# An antibody Fv against a Nocardia TetR family regulator

The binder covers a surface made of helix, a short strand and loops on a TetR family transcriptional regulator from Nocardia. The sequence shown may be just one domain of that protein.

Target: MSALWPAIKATPERQVRTLEATIAALRRRWDGRADCVADPAVSALFRDLDTEVAAYLQLCAERSQTQWIEPVEAIAAYVVAVMQGTILRWLADCDDETTLVVFDDLVSTLTTKAVDL

Starting Fv: VH: EVQLQESGPSLVKPSQTLSLTCSVTGDSVTSGYWSWIRKFPGNKLEYMGYIDKSGSAYYHPSLKSRISITRDTSKNQYYLQLNSVTTEDTATYYCASYLTDVWGAGTTVTVSS VL: DIVLTQSPATLSVTPGDSVSLSCRASQSVFSALHWYQQKSHESPRLLIKYASYRDSGIPSRFSGSGSGTDFTLSINSVETEDFGMYFCQQSFLSPLTFGGGTKLEIK

Modelled complex:
Amino acid sequence: MSALWPAIKATPERQVRTLEATIAALRRRWDGRADCVADPAVSALFRDLDTEVAAYLQLCAERSQTQWIEPVEAIAAYVVAVMQGTILRWLADCDDETTLVVFDDLVSTLTTKAVDL
Amino acid sequence: EVQLQESGPSLVKPSQTLSLTCSVTGDSVTSGYWSWIRKFPGNKLEYMGYIDKSGSAYYHPSLKSRISITRDTSKNQYYLQLNSVTTEDTATYYCASYLTDVWGAGTTVTVSS
Amino acid sequence: DIVLTQSPATLSVTPGDSVSLSCRASQSVFSALHWYQQKSHESPRLLIKYASYRDSGIPSRFSGSGSGTDFTLSINSVETEDFGMYFCQQSFLSPLTFGGGTKLEIK
């Protein structure tokens, strides 16, 4: 995970486009509405991100000869949420230290969800 | 040693609610992830859903409108509730750990008039 | 849903034979593929987890291989206690799914 942040910093355009598409799709909904109505296109973007992270998590578990004790797609959704929120904050404040602390905490949390095979 | 045991009715009428109990021994129901799985006539298995450590439940999409998985931490039990059953819900129902390394003995439920 | 296709549906053998059972996934499940045995009137029993790791207490005549979409359960020198149903199951993506099973029966 600590090597992941430099790689993310090197590809900011993809992350920004995902956030822009999400905000654009949702901004009309927050015009006083309490209900949640899923946007199919934005939902598909998150499903794609979740699947990519799930594949990565599964490969990591295989390399370390461990298994996830929770559904890997649920762990992936958690990781994607943390990554997206952290990138949004970093785009606003350029605070590398907070970003690294958040990712270290994420890694610590993930280790509690894996056990040896 | 973790052990799981199903209990509940063996006969349910169509349109009624099927309710089953799984008693967990050897572990706390709040320390694990606990599943319901069923086996139809003809040897087809279906993973119905599971309940996580926090008590949140996750369901097979085809069942989501009529299934509920809950727990009672004081009794160390978790439950299956399947609404509006039809004869197609006739199956052997198993409780199992999420990793499916521990299974109950199974209980056969027939849905018939 | 990820579909798991098991073949053959039925495999008739004599004790002492060695056999291989196939499970194919409709998309990659990486190594998140597990094998179960179910004998008549018993609960399923986990044999192999994550494609190739025997569960505790499983005899060494059972072995698993494969990754991605193609997986194999091998039984070297089938014993009389091995007859019954064999299922594969994937745990990569929800909903978790089982294969249709292979019946191992005495010839």

All structures here are modelled, and every verdict on binding comes from a computed assessment of the interface, not from a measurement. Residues are numbered sequentially along each chain, and binder residues are marked VH or VL. Each mutant is made from, and compared with, the parent, meaning the best design so far.

## Around the VL loops

Problem: What do VL Y50L, S91T and F92V do together?

Solution: The mutant ranks far lower. In the parent, VL Y50 lies against target Q67 and L117, VL F92 covers target A54 and A55, and VL S91 grazes target V72. The mutant has no reliable pose. Losing two aromatic rings may cost packing, but the three effects cannot be separated.

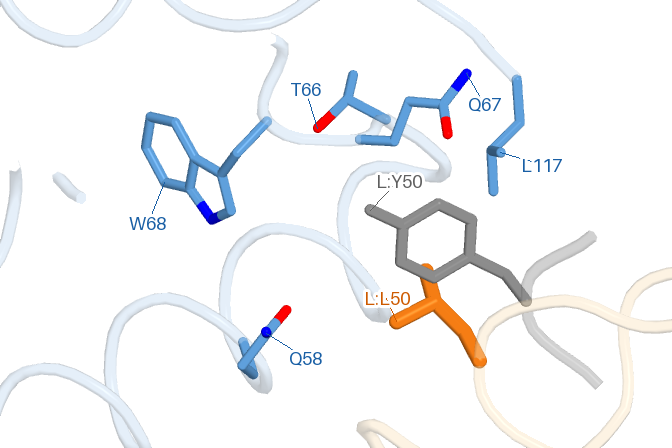
VL Y50L near target Q67 and L117, with the old side chain gray, the new one orange and target residues blue. Throughout, dashed lines are the polar contacts of just the one model drawn; the description keeps to bonds found in a majority of the models.

Problem: How does the parent respond to VH L99D with VL F92M and S94Q?

Solution: The predicted effect is strongly negative. VH L99 packs against target I69, VL F92 against the target alanines, and VL S94 hydrogen-bonds to target E73. No dependable pose remains. A charge beside isoleucine is one plausible cost among several.

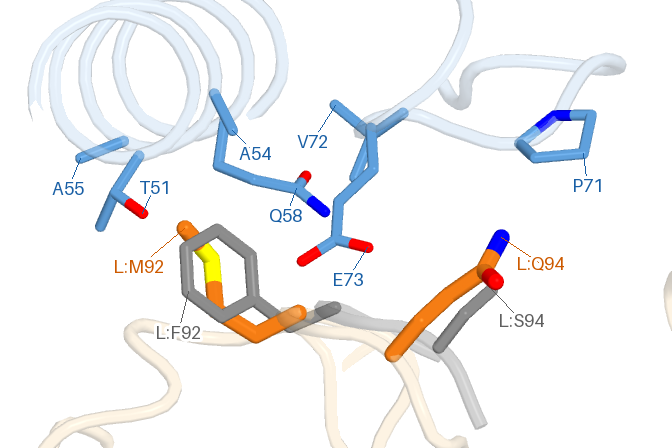
VL F92M and S94Q with target A54, A55 and E73.

Problem: What follows from VL K49I and Y53R?

Solution: The pair is predicted to impair binding severely. Framework residue VL K49 and CDR-L2 residue Y53 both rest on target L117. Either replacement might disturb that packing, but the mutant cannot be placed with confidence.

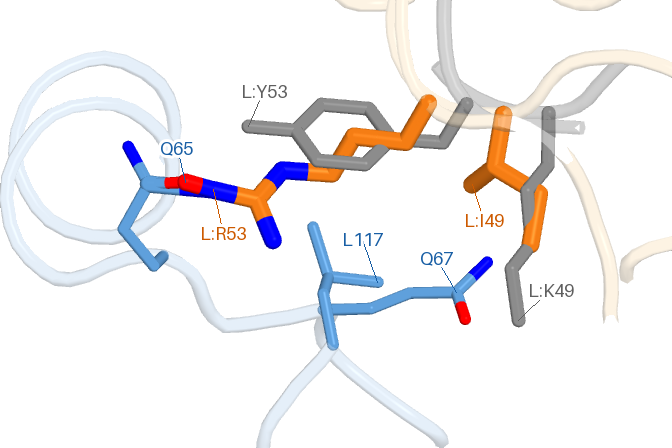
VL K49I and Y53R near target Q65, Q67 and L117.

Problem: What does VL K49W do alone?

Solution: It is predicted to destabilize the complex greatly, and the pose becomes uncertain. Lysine offers target L117 a slender, flexible chain, so a rigid indole may be too bulky here.

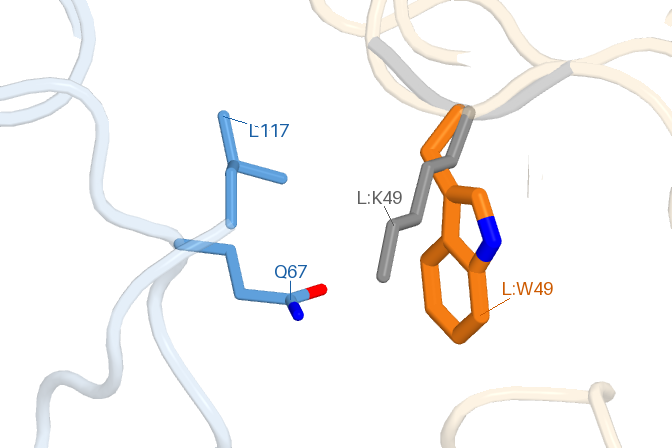
VL K49W, laid onto the parent's pose, beside target Q67 and L117.

Problem: How does VL A32P compare?

Solution: It ranks lower, without a trustworthy pose. VL A32 only brushes target Q58, so that contact explains little. Proline may instead distort the backbone of CDR-L1.

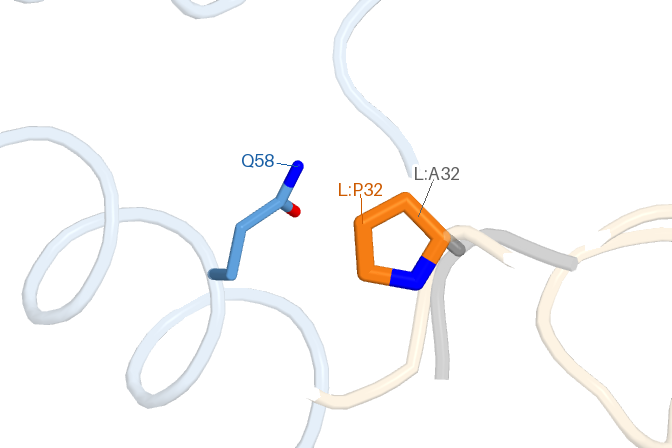
VL A32P beside target Q58.

Problem: What is the effect of VL Y50F?

Solution: It is predicted to be harmless, but no better, and the parent stays. Phenylalanine keeps the packing on target Q67 and L117, while VL F92 adds target Q58. The tyrosine hydroxyl appears dispensable.

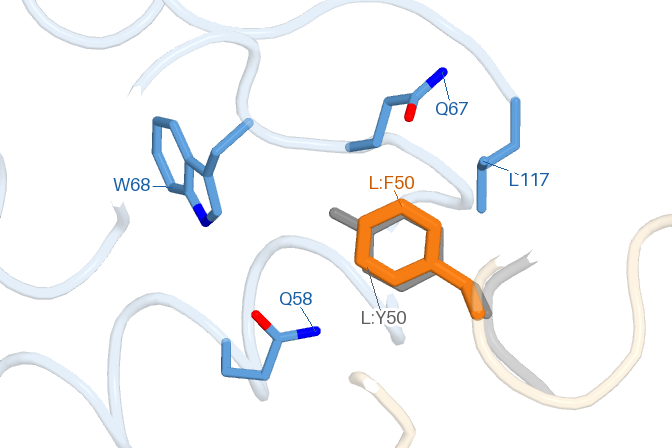
VL Y50F with target Q67, W68 and L117.

## The target's strand, loop and neighbouring helix

Problem: What happens with VH Y98E?

Solution: The mutant ranks far lower and has no credible pose. In CDR-H3, the tyrosine spreads across target I69, E70 and P71. Glutamate probably loses that broad packing while bringing a negative charge near target E70.

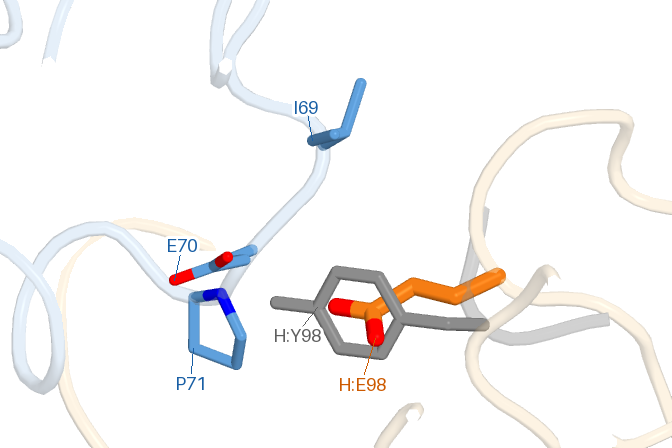
VH Y98E with target I69, E70 and P71.

Problem: How does VL Y50S fare?

Solution: It is predicted to improve binding, and this mutant becomes the parent. Serine still touches target L117 but gives up Q67. VL F92 gains target Q58, though that also happens with VL Y50F and so cannot be the whole explanation. A smaller side chain may relieve crowding.

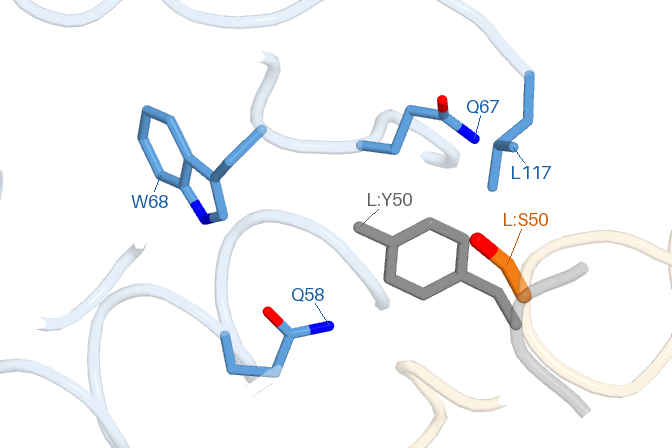
VL Y50S with target Q67, W68 and L117.

Problem: What does VL F92E change?

Solution: It is predicted to be very harmful. The CDR-L3 phenylalanine covers target A54, A55 and Q58, whereas the glutamate mutant finds no convincing pose. The alanine methyl groups offer a carboxylate no partner, which likely makes it costly to bury.

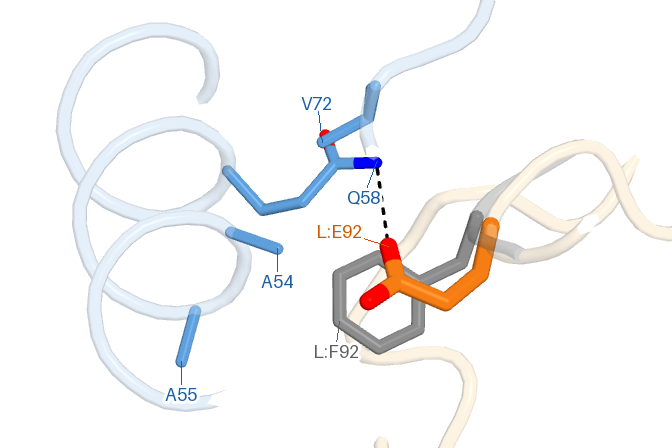
VL F92E against target A54, A55 and Q58.

Problem: What comes of VH Y33G and Y98R with VL A32S?

Solution: The predicted effect is sharply negative, and no pose is well supported. VH Y33 packs on and hydrogen-bonds to target E70, VH Y98 covers target I69 to P71, and VL A32 skims target Q58. Removing both rings from one loop's contacts is the likely cause, though no mutation is isolated.

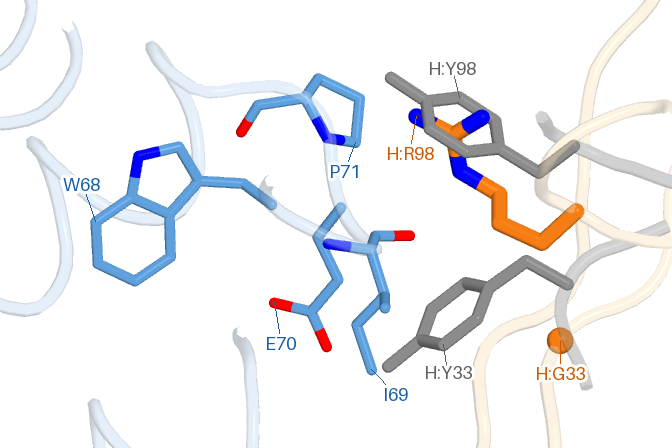
VH Y33G and Y98R around target I69, E70 and P71.

Problem: Where does VL K49Y place?

Solution: It ranks lower. Tyrosine keeps target L117 and reaches Q67, but VL L93 loses its packing on target E73. As with tryptophan, a ring may fit poorly here, perhaps shifting the Fv.

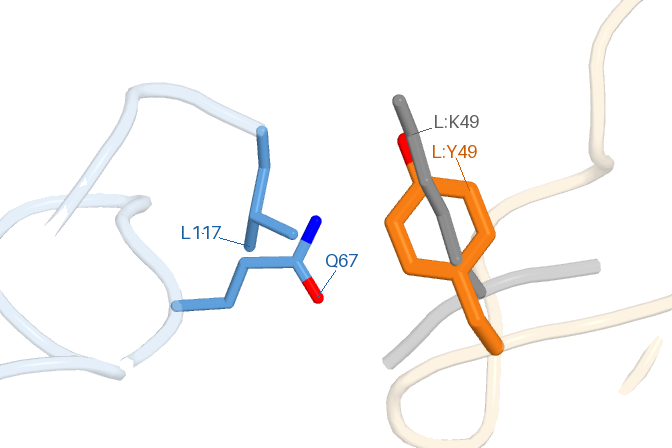
VL K49Y beside target Q67 and L117.

Problem: What results from VH Y33N and Y98F with VL S50D?

Solution: The combination is predicted to destabilize the complex. VH F98 preserves the tyrosine's packing, VL D50 still meets target L117, and VL F92 gains target V72. VH N33, however, trades its hold on target E70 for a hydrogen bond to the I69 backbone. That trade may be the cost, as may aspartate beside leucine.

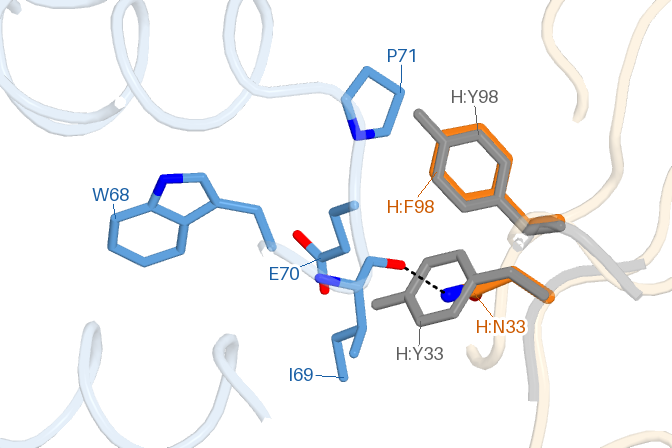
VH Y33N and Y98F with target I69, E70 and P71.

Problem: What do VH L99S, VL F30R and VL S94K do?

Solution: They are predicted to impair binding heavily. In the parent, VH L99 contacts target Q67 and I69, VL F30 lies on target A55, Q58 and L59, and the VL S94 backbone bonds to target E73. The mutant's placement is unreliable. Lost hydrophobic packing could outweigh any attraction between the new positive charges and nearby target glutamates.

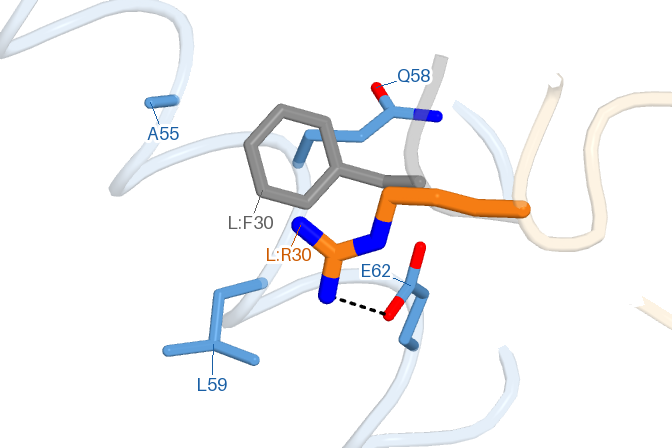
VL F30R near target A55, Q58, L59 and E62.

Problem: How do VL A32G, S50A and F92L fare together?

Solution: The mutant ranks lower. VL G32 still grazes target Q58 and VL A50 keeps target L117. VL L92 retains target A54 and Q58 but loses A55, while VL L93 moves from target E73 to T51. Leucine may cover the helix less well than phenylalanine, although glycine could also loosen CDR-L1.

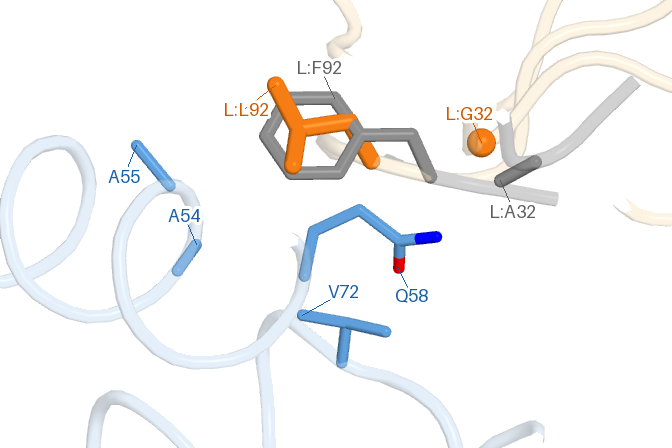
VL F92L and A32G with target A54, A55 and Q58.

## The polar contacts and their neighbours

Problem: What is the outcome of VL S31N?

Solution: It is predicted to stabilize the complex and is carried forward. Serine hydrogen-bonds to target E62 through both backbone and side chain. Asparagine still packs on target E62 but bonds to Q58 instead. Its longer amide, both donor and acceptor, may be well matched to glutamine.

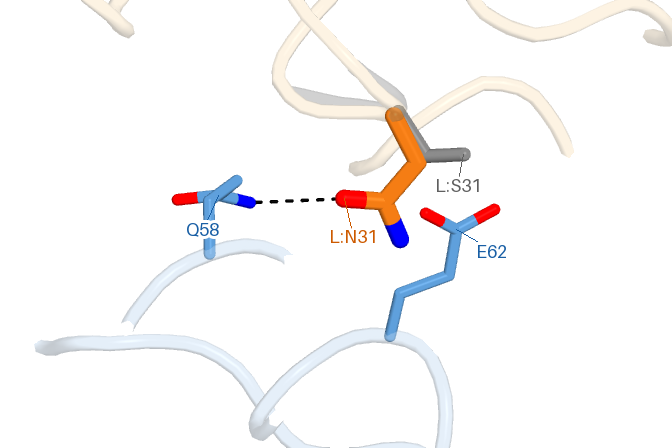
VL S31N with target Q58 and E62.

Problem: What does VL L93Q do?

Solution: The ranking is essentially unchanged, so the mutation is not kept. Glutamine packs on target E73 as leucine does, suggesting that this contact does not need a hydrophobic side chain.

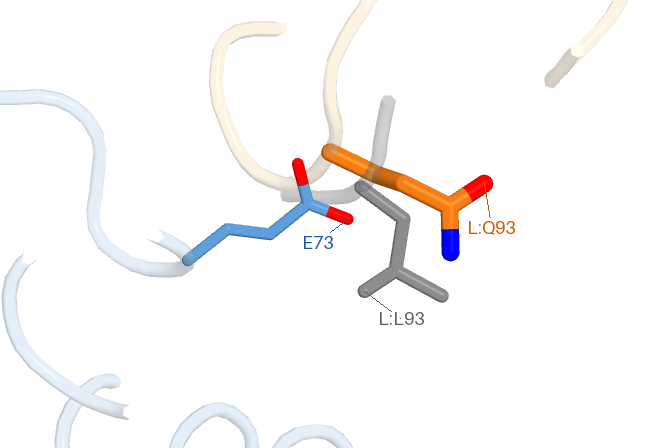
VL L93Q beside target E73.

Problem: What happens when VL L93Q is paired with L96Y?

Solution: The pair is predicted to be helpful and makes the new parent. VL Q93 now only brushes target E73, and VL Y96 just reaches target P71, where leucine had no steady contact. VH L99 picks up target Q67 and VL Y53 picks up target Q65, while a salt bridge between VH K53 and target E70 is lost. Since VL L93Q alone is neutral, the tyrosine seems responsible, by itself or with the glutamine, perhaps by adjusting how the Fv sits.

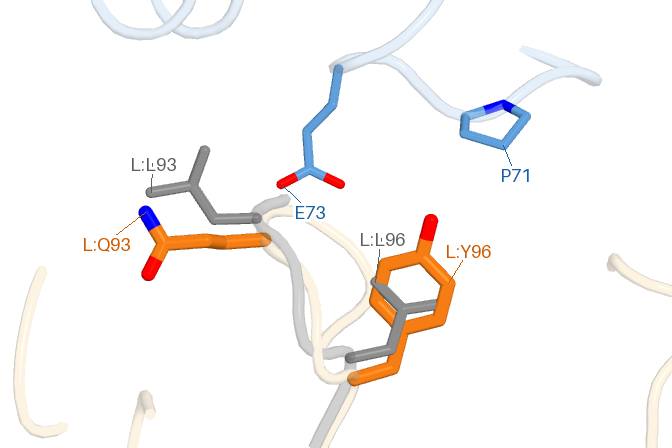
VL L93Q and L96Y near target P71 and E73.

Problem: What follows from VH T100L with VL Y53H and S91N?

Solution: The mutant ranks higher and becomes the parent. VL H53 keeps target L117 but releases Q65. VH 100 and VL 91 have no steady target contact before or after. The salt bridge from VH K53 to target E70 returns and may contribute, but the contacts do not reveal which mutation matters.

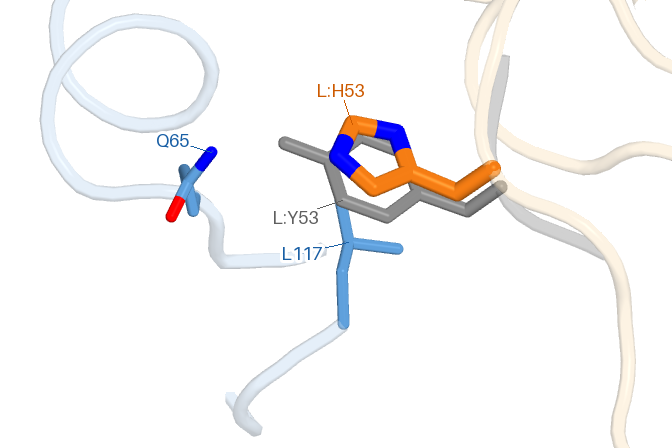
VL Y53H with target Q65 and L117.

## The whole interface

The best design carries VH T100L and VL S31N, Y50S, Y53H, S91N, L93Q and L96Y. It ranks far above the start and has a confidently predicted interface.

Final Fv: VH: EVQLQESGPSLVKPSQTLSLTCSVTGDSVTSGYWSWIRKFPGNKLEYMGYIDKSGSAYYHPSLKSRISITRDTSKNQYYLQLNSVTTEDTATYYCASYLLDVWGAGTTVTVSS VL: DIVLTQSPATLSVTPGDSVSLSCRASQSVFNALHWYQQKSHESPRLLIKSASHRDSGIPSRFSGSGSGTDFTLSINSVETEDFGMYFCQQNFQSPYTFGGGTKLEIK

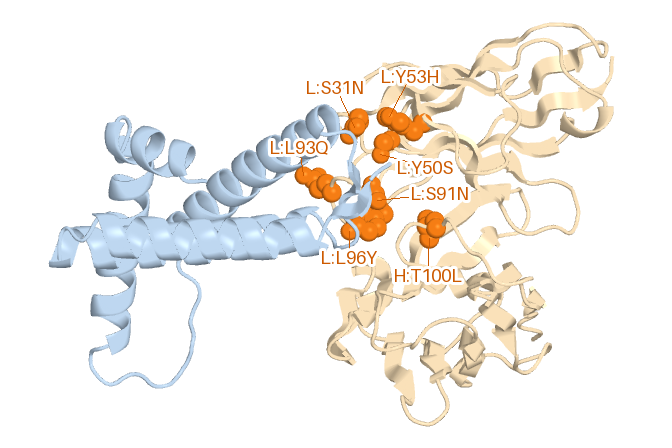
The final complex, with the target pale blue, the binder pale orange and side chains that differ from the start as orange spheres.

The predictions favor aromatic cover on two target patches. VH Y33, Y50 and Y98 surround the I69 to P71 loop, with VH L99 against Q67 and I69. VL F30 and F92 cover the helical face of A54, A55, Q58 and L59. Glutamate at either VH 98 or VL 92 is predicted to be especially damaging.

Around these patches, the models favor polar partners: VL N31 for target Q58, VL S94 for target E73, and VH Y33 and K53 for target E70. VL 93 tolerates leucine or glutamine, and tyrosine is favored at VL 96 alongside that glutamine. Near target L117, the preferred arrangement is lysine at VL 49, a small serine at VL 50 and a ring at VL 53. The predictions also argue against aromatic bulk at VL 49 and proline at VL 32.